# Mutating a nanobody against YigI

The target is YigI, a bacterial medium/long-chain acyl-CoA thioesterase.

Target sequence: MRQQEPGHKSQTDIDTRLEIVREVHGRLPFNQFLGLKVEHLRTDSAAYSFSMKDVLLGNSTRRMLHGGVISAVLDAIGGIAATASAMERLHDADREEIVRRIARMGTIDMRVDYLRPGSGERFLATATMLRTGSKVAVARMELKNEEGLLIAVGMGAFLIG

The binder is a nanobody of 124 residues. Every structure and outcome here is computed, so real binding may differ.

Starting sequence: QVQLQESGGGLVQAGGSLRLSCTVSGRISSSDSLGWFRQAAGKGREFVAAMRWSDGKAYHTDSVKGRFTISKDSAKNTMYLQMNSLKPEDTAVYYCAHLSFFALATGEYYIDNWGQGTQVTVSS

A model of the two together, with the target as the first chain:
């Protein structure tokens, strides 16, 4: 076990801070229910993948994702991307402070455009940060299936400060 | 996490053929994909071909299209790469990979894990 130096607050580098974000979001029961797997996590972008499951269907006859699932996935990818973007400025924070800050983050608002039916067996949600301010981050989000079909796009504002 | 074991590499004359095998142990989902990558000496790993496990639909990179064919035997949990009309520039270590995401139309992919690799050497 690595021992910290006496009298100094432990600081984290960016890769460590992003790993904390991955851990905290990976433990969320709703993200586990959705089956979200982080494919990448950067300060300016993120991606989740997940598989079709019967419990995610909104149209079981046509085997299409529920519209609420689409919205939830876009919210999740926007949220983790916004959280990750906030880590760039927290170079003086230790793990405990980072976890406390993540707990106070959340969605302010989000718009979703449903472009095509949520068909397919494997999905990729991506987010790109448009702006990270001191208190609010803005992201653009997309959902695609394994055929490359663009199912939905979204724009979200997230509390980060 | 699935485990992957390649076999079938070796030395072959230009114009010749080889078939690589990738045996998968562990659970593979119908929504998963498997792929072949290769790494020539001094170069990065490059995509060769990938296949959606459920229906066997495949995508091949342009440099091997028409010469290499990816296929599977679901009963044996095995993927193959049939390599015909081999050229010296095909010399590389070939890796099997489990793809956590693969979009056939765009070729976009994410790698979950790799096999150990098998050497293919094509002599002129």

Numbering is sequential along each chain, with no antibody scheme applied. The site on YigI combines strand residues, including K37, E39, H40, S51 and R122 to L124, with the acidic loop residues E121, E146 and E147. The nanobody meets it mainly through CDR3, its third binding loop. Each mutant is made from and compared with the baseline, the best design so far.

## F101L/A103Y/L104K

Is F101L/A103Y/L104K a gain or a loss for binding?

Prediction: Seemingly a large loss. In the baseline, binder F101 rests against target R122, F123, L124, N145 and E146, while binder A103 touches E146 and L104 hydrogen-bonds to its backbone. The mutant cannot be placed reliably on the target. Leucine may fill the ring's space poorly, but no single mutation can be blamed.

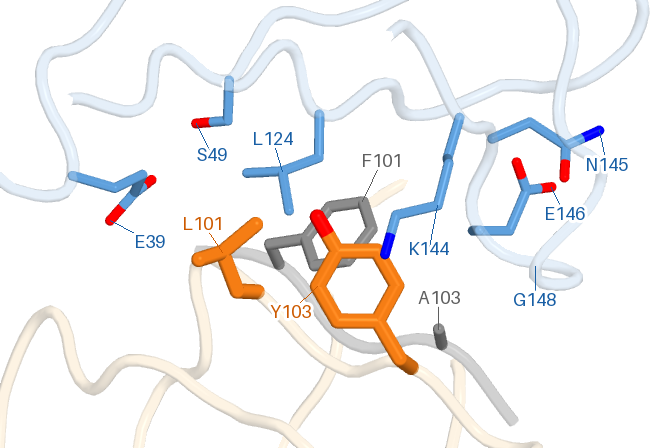
F101L/A103Y laid onto the baseline pose near target L124 and E146, with old side chains gray, new ones orange and target residues blue. These views use one predicted model apiece and draw its polar contacts as dashes; the text follows the consensus of the predictions, so the two can differ.

## S31F/S100A/F101L

Which way does affinity move with S31F/S100A/F101L?

Prediction: Sharply downward. Binder S31, in CDR1, hydrogen-bonds to target S51, and binder S100 to target E39. The mutant removes both hydroxyls along with the ring at 101, and its position on YigI becomes uncertain. Any of the three could contribute.

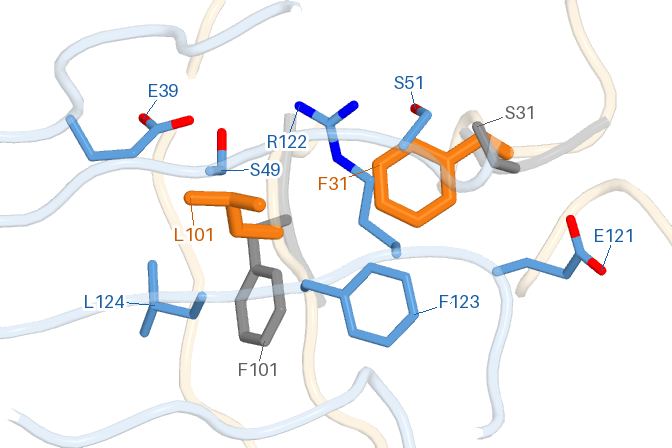
S31F/F101L laid onto the baseline pose near target S51, E121, R122 and L124.

## S100N

In your opinion, does S100N push affinity up or down?

Prediction: Down. Binder S100 lies against target K37, hydrogen-bonds to E39 and uses its backbone to bond to R122. Asparagine is also polar, yet yields no dependable pose, suggesting that it is too long for this spot.

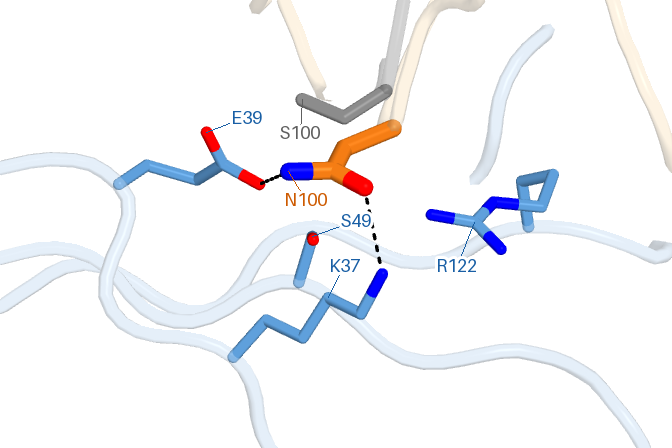
S100N beside target K37, E39 and R122.

## A103F/E108L/Y110F

Is A103F/E108L/Y110F a stronger or a weaker binder than the baseline?

Prediction: A much weaker one. Binder E108 forms a salt bridge with target K144, and binder Y110 hydrogen-bonds to target H40. These CDR3 mutations remove the charge and the hydroxyl while adding bulk at 103. No convincing complex emerges, perhaps because hydrophobic surface cannot replace those polar pairings.

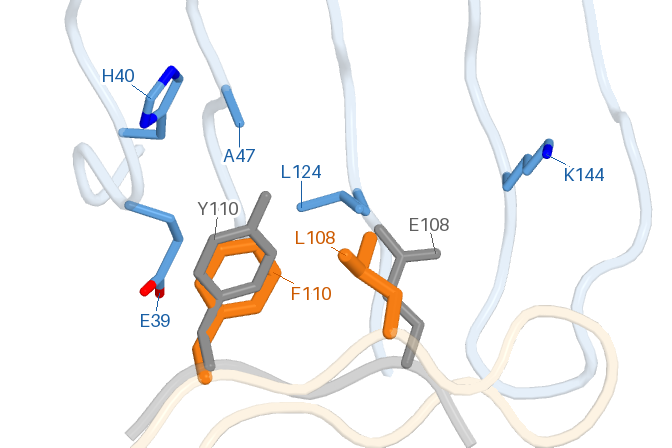
E108L/Y110F with target E39, H40, L124 and K144.

## S100A/F102Y

Would you call S100A/F102Y a gain or a loss for binding?

Prediction: A large loss, it seems. Alanine cannot keep the hydrogen bond from binder S100 to target E39, while F102, also in CDR3, only grazes target E146. The missing bond is a plausible cause, but the pose is unsettled and the mutations are not separated.

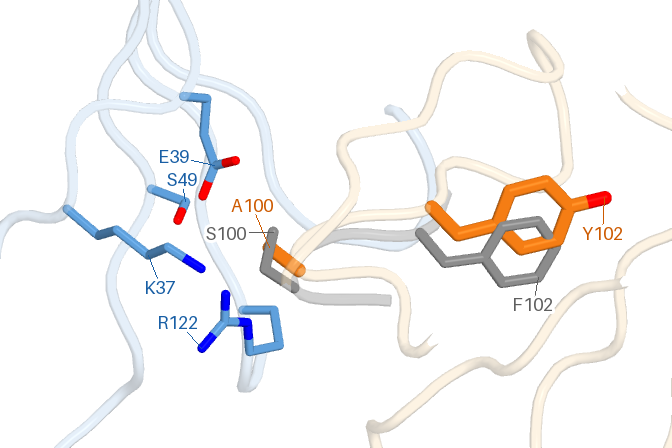
S100A/F102Y with target K37, E39 and R122.

## F102M/Y110F/D112Q

In which direction does F102M/Y110F/D112Q take affinity?

Prediction: Far downward. The mutant gives up the ring at 102, the Y110 hydroxyl near target H40, and the charge that lets binder D112 pair with target K37. With no trustworthy pose, the share of each loss is unclear.

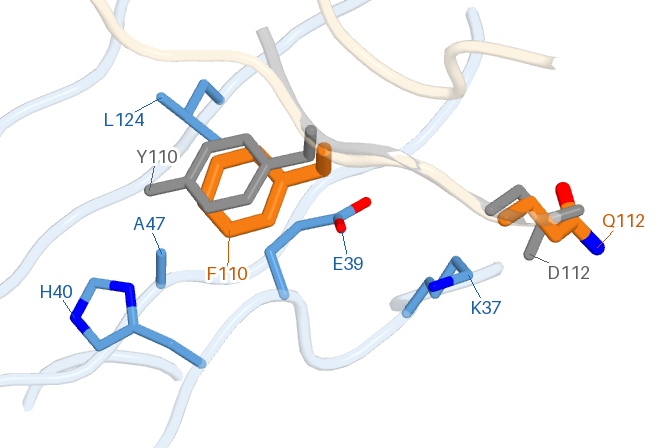
Y110F/D112Q laid onto the baseline pose near target K37, E39 and H40.

## F102N

Do you think F102N pushes affinity up or down?

Prediction: Down, by a lot. Binder F102 hardly meets the target, yet asparagine alone leaves the nanobody without a reliable placement. Contacts do not explain this; the ring may help CDR3 hold its shape.

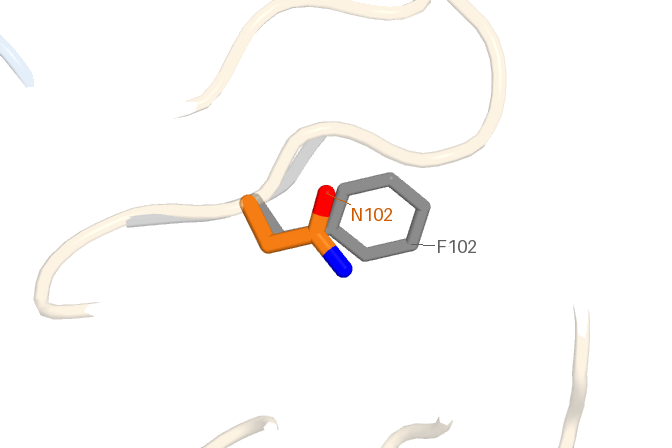
F102N, with no target residue close enough to draw.

## A103S

Which better describes A103S, a stronger binder or a weaker one?

Prediction: Neither; it binds about equally. Serine keeps alanine's contact with target E146 and adds a hydrogen bond to its backbone. That bond may only repay the cost of taking a hydroxyl out of water. The mutation is not kept.

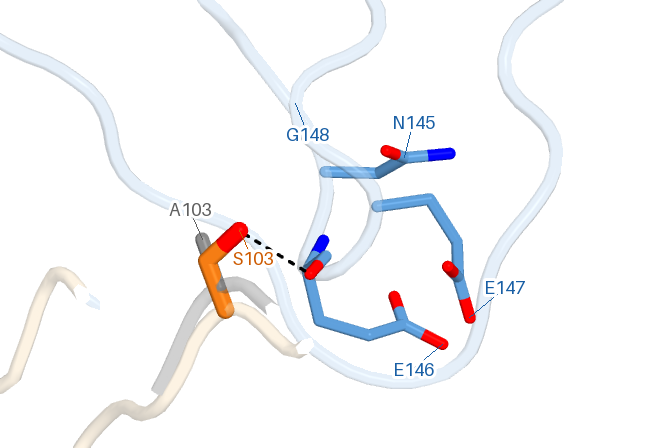
A103S beside target N145, E146, E147 and G148.

## R52N/F101Y

In your view, does binding gain or lose with R52N/F101Y?

Prediction: It seems to lose. Binder R52, in CDR2, forms salt bridges with target E146 and E147, which neutral asparagine cannot do. Tyrosine adds a hydroxyl at the closely surrounded position 101. Either could account for the mutant's uncertain placement.

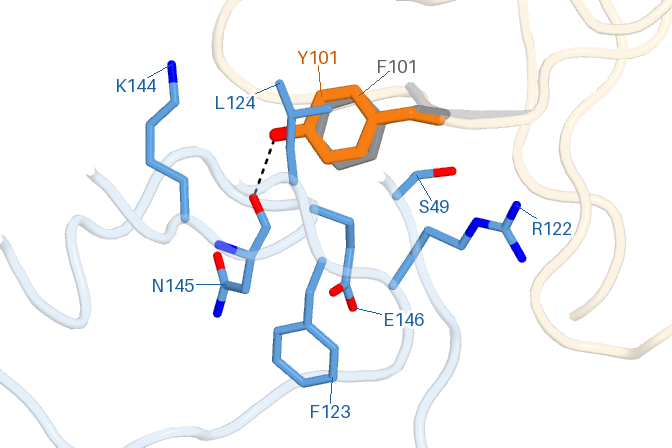
F101Y among target R122, F123, L124 and E146.

## D32Y/L104F

Where does affinity go with D32Y/L104F?

Prediction: Sharply upward, and this mutant becomes the baseline. Binder D32, in CDR1, has no steady target contact, whereas Y32 lies against target R122, a pairing that suits an aromatic ring and arginine's flat, charged group. Binder F104 keeps the backbone hydrogen bond with target E146 and now also packs against that residue.

Elsewhere, binder K57 gains a salt bridge with target E147, binder F101 trades target N145 for S49, and binder A103 loosens its contact with E146. Both new rings may help, but neither is tested alone.

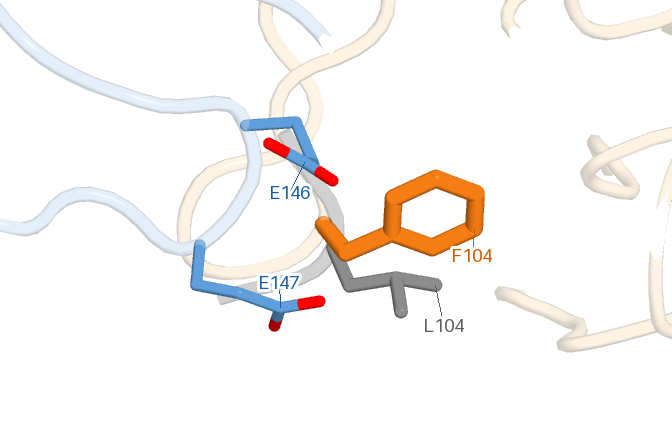
L104F beside target E146 and E147.

## S31G

Would you expect S31G to push affinity up or down?

Prediction: Up, and the mutation is carried forward. In the baseline, binder S31 hydrogen-bonds to target S51 and touches R122. Glycine instead bonds through its backbone to target E121, and binder Y32 gains a hydrogen bond to R122. Glycine's flexibility may let CDR1 settle more favorably.

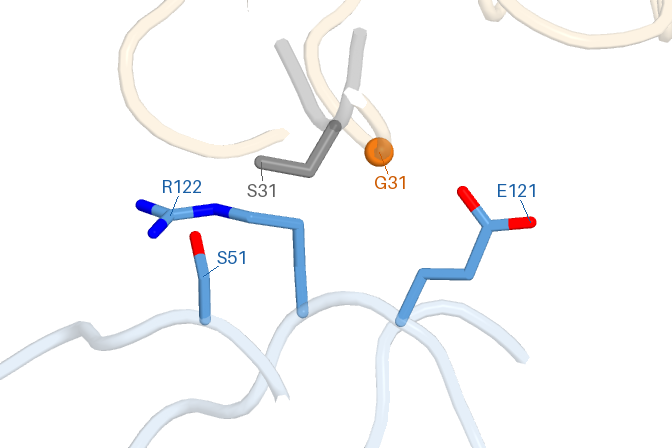
S31G near target S51, E121 and R122.

## F101M/D112N

Does F101M/D112N make a stronger or a weaker binder?

Prediction: A much weaker one. Binder M101 retains the ring's contacts with target R122, F123, L124 and E146 but loses S49. Binder residue 112 now only brushes target K37, as either aspartate or asparagine. Looser packing or lost charge may matter, though the contact changes look small for such a drop.

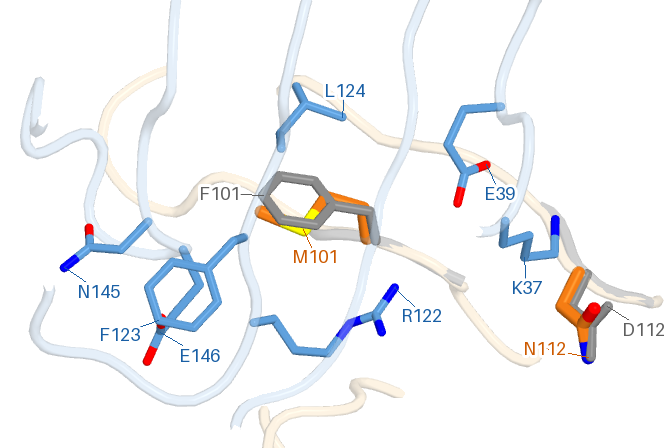
F101M/D112N with target K37, R122, L124 and E146.

## A103I

Which way does A103I move affinity?

Prediction: Nowhere much; it stays about level. Binder A103 skims target E146. Isoleucine also reaches toward target L124, E147 and G148, but apparently too lightly to matter. The baseline is unchanged.

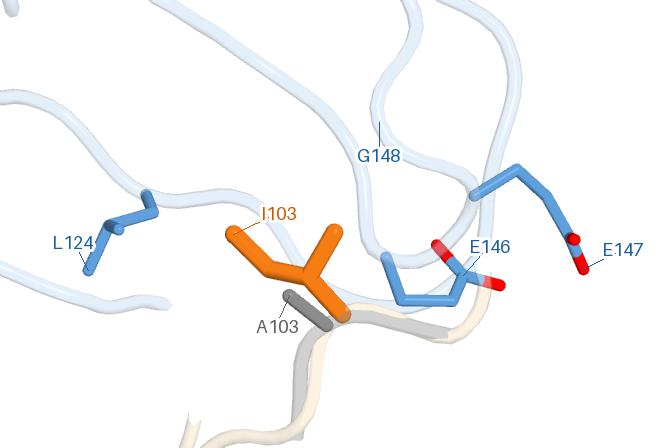
A103I near target L124, E146, E147 and G148.

## F101M/A105R

What is your view: does F101M/A105R send affinity up or down?

Prediction: Down. Binder A105, in CDR3, makes only glancing contact with the target's E146 to G148 loop, while arginine hydrogen-bonds to the backbone of E147. Binder M101 again loses target S49, and the new bond may be too little to compensate.

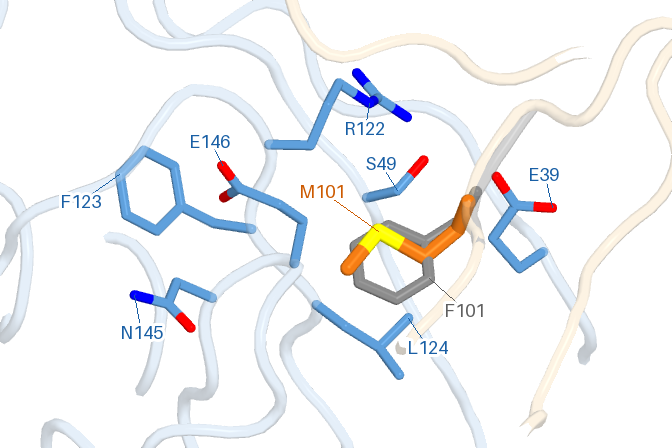
F101M among target S49, R122, F123 and L124.

## F101M/A103I/D112N

Which fits F101M/A103I/D112N, a stronger binder than the baseline or a weaker one?

Prediction: A stronger binder, and all three mutations enter the baseline. Here binder M101 holds target S49 as well as R122, F123, L124 and E146. Binder I103 settles against target L124, and binder A105 gains a backbone-to-backbone hydrogen bond with target E147. Binder N112 still scarcely reaches target K37.

Only A103I separates this mutant from the unfavorable F101M/D112N, yet alone it changes little. Its value therefore depends on context: flexible methionine may leave room for isoleucine to complete the packing around target L124.

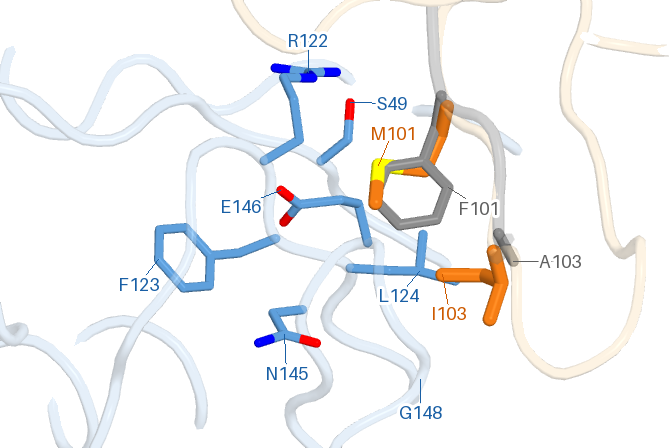
F101M/A103I with target S49, R122, L124 and E146.

## S30L/Y32F

Is S30L/Y32F a gain or a loss for binding, would you say?

Prediction: Seemingly a loss. Binder S30 only grazes target E121, while L30 makes a backbone hydrogen bond to target S51. Binder S54 also gains a bond to E121, and binder F104 leans on target E146. However, F32 loses both tyrosine's hydrogen bond and its packing with target R122, and the bonds from binder A105 and Y110 to target E147 and H40 disappear. The tyrosine hydroxyl may be an anchor, although S30L could share the blame.

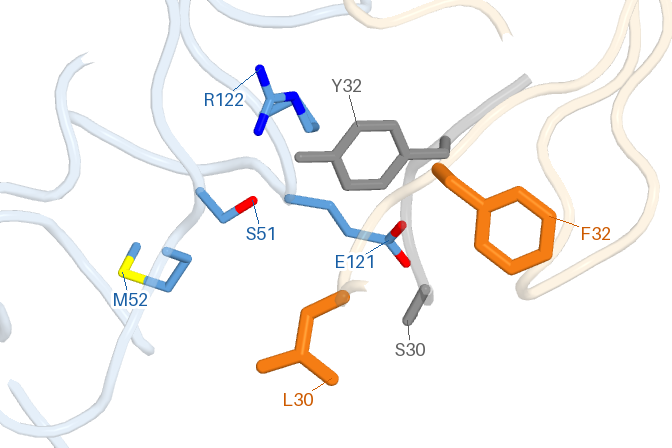
S30L/Y32F near target S51, E121 and R122.

## M101H/F104K

In which direction does affinity move with M101H/F104K?

Prediction: Steeply downward. Polar histidine replaces the well-packed binder M101, and lysine replaces F104, whose backbone bonds to target E146. A positive charge might seem suited to that acidic loop, but no credible pose results. Lost hydrophobic character at either position may be responsible.

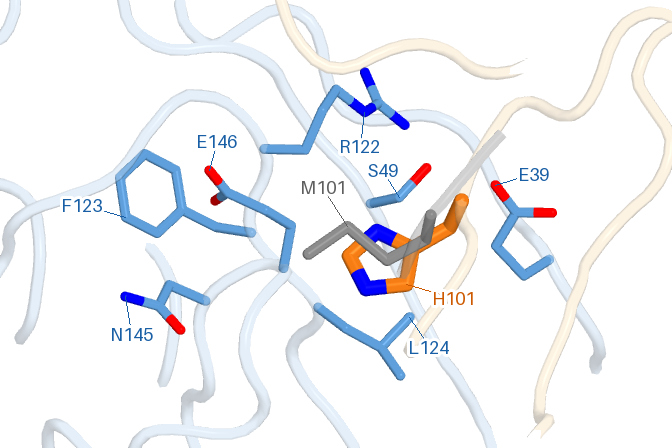
M101H among target S49, R122, L124 and E146.

## What YigI wants from a binder

The best design overall is S31G/D32Y/F101M/A103I/L104F/D112N. Its interface is modelled with confidence, and it is predicted to bind far better than the start.

Final sequence: QVQLQESGGGLVQAGGSLRLSCTVSGRISSGYSLGWFRQAAGKGREFVAAMRWSDGKAYHTDSVKGRFTISKDSAKNTMYLQMNSLKPEDTAVYYCAHLSMFIFATGEYYINNWGQGTQVTVSS

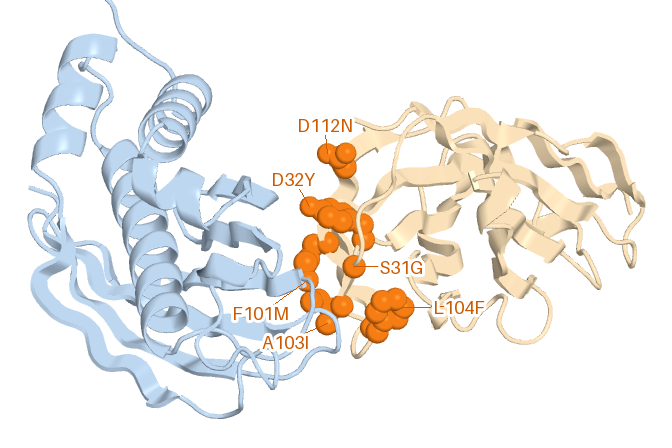
The whole final complex, with the target pale blue, the binder pale orange and side chains that differ from the start as orange spheres.

The predictions favor a hydrophobic CDR3 center over target S49 and R122 to L124. Binder position 101 suits phenylalanine, or methionine when accompanied by I103 and N112. Binder F104 and A105 hold the target's acidic loop through backbone hydrogen bonds, while R52 and K57 supply opposite charges.

Around that center, they favor a small hydroxyl side chain at binder 100 for target E39, tyrosine at 110 for target H40, and glycine at 31 beside tyrosine at 32 for target E121 and R122. They also favor keeping binder F102, despite its slight contact.

They argue against asparagine at binder 100 or 102, and against M101 without I103. Leucine, tyrosine or histidine at 101, lysine at 104, and removal of the hydroxyl at 32, 100 or 110 also look unfavorable, although each appears only alongside other mutations.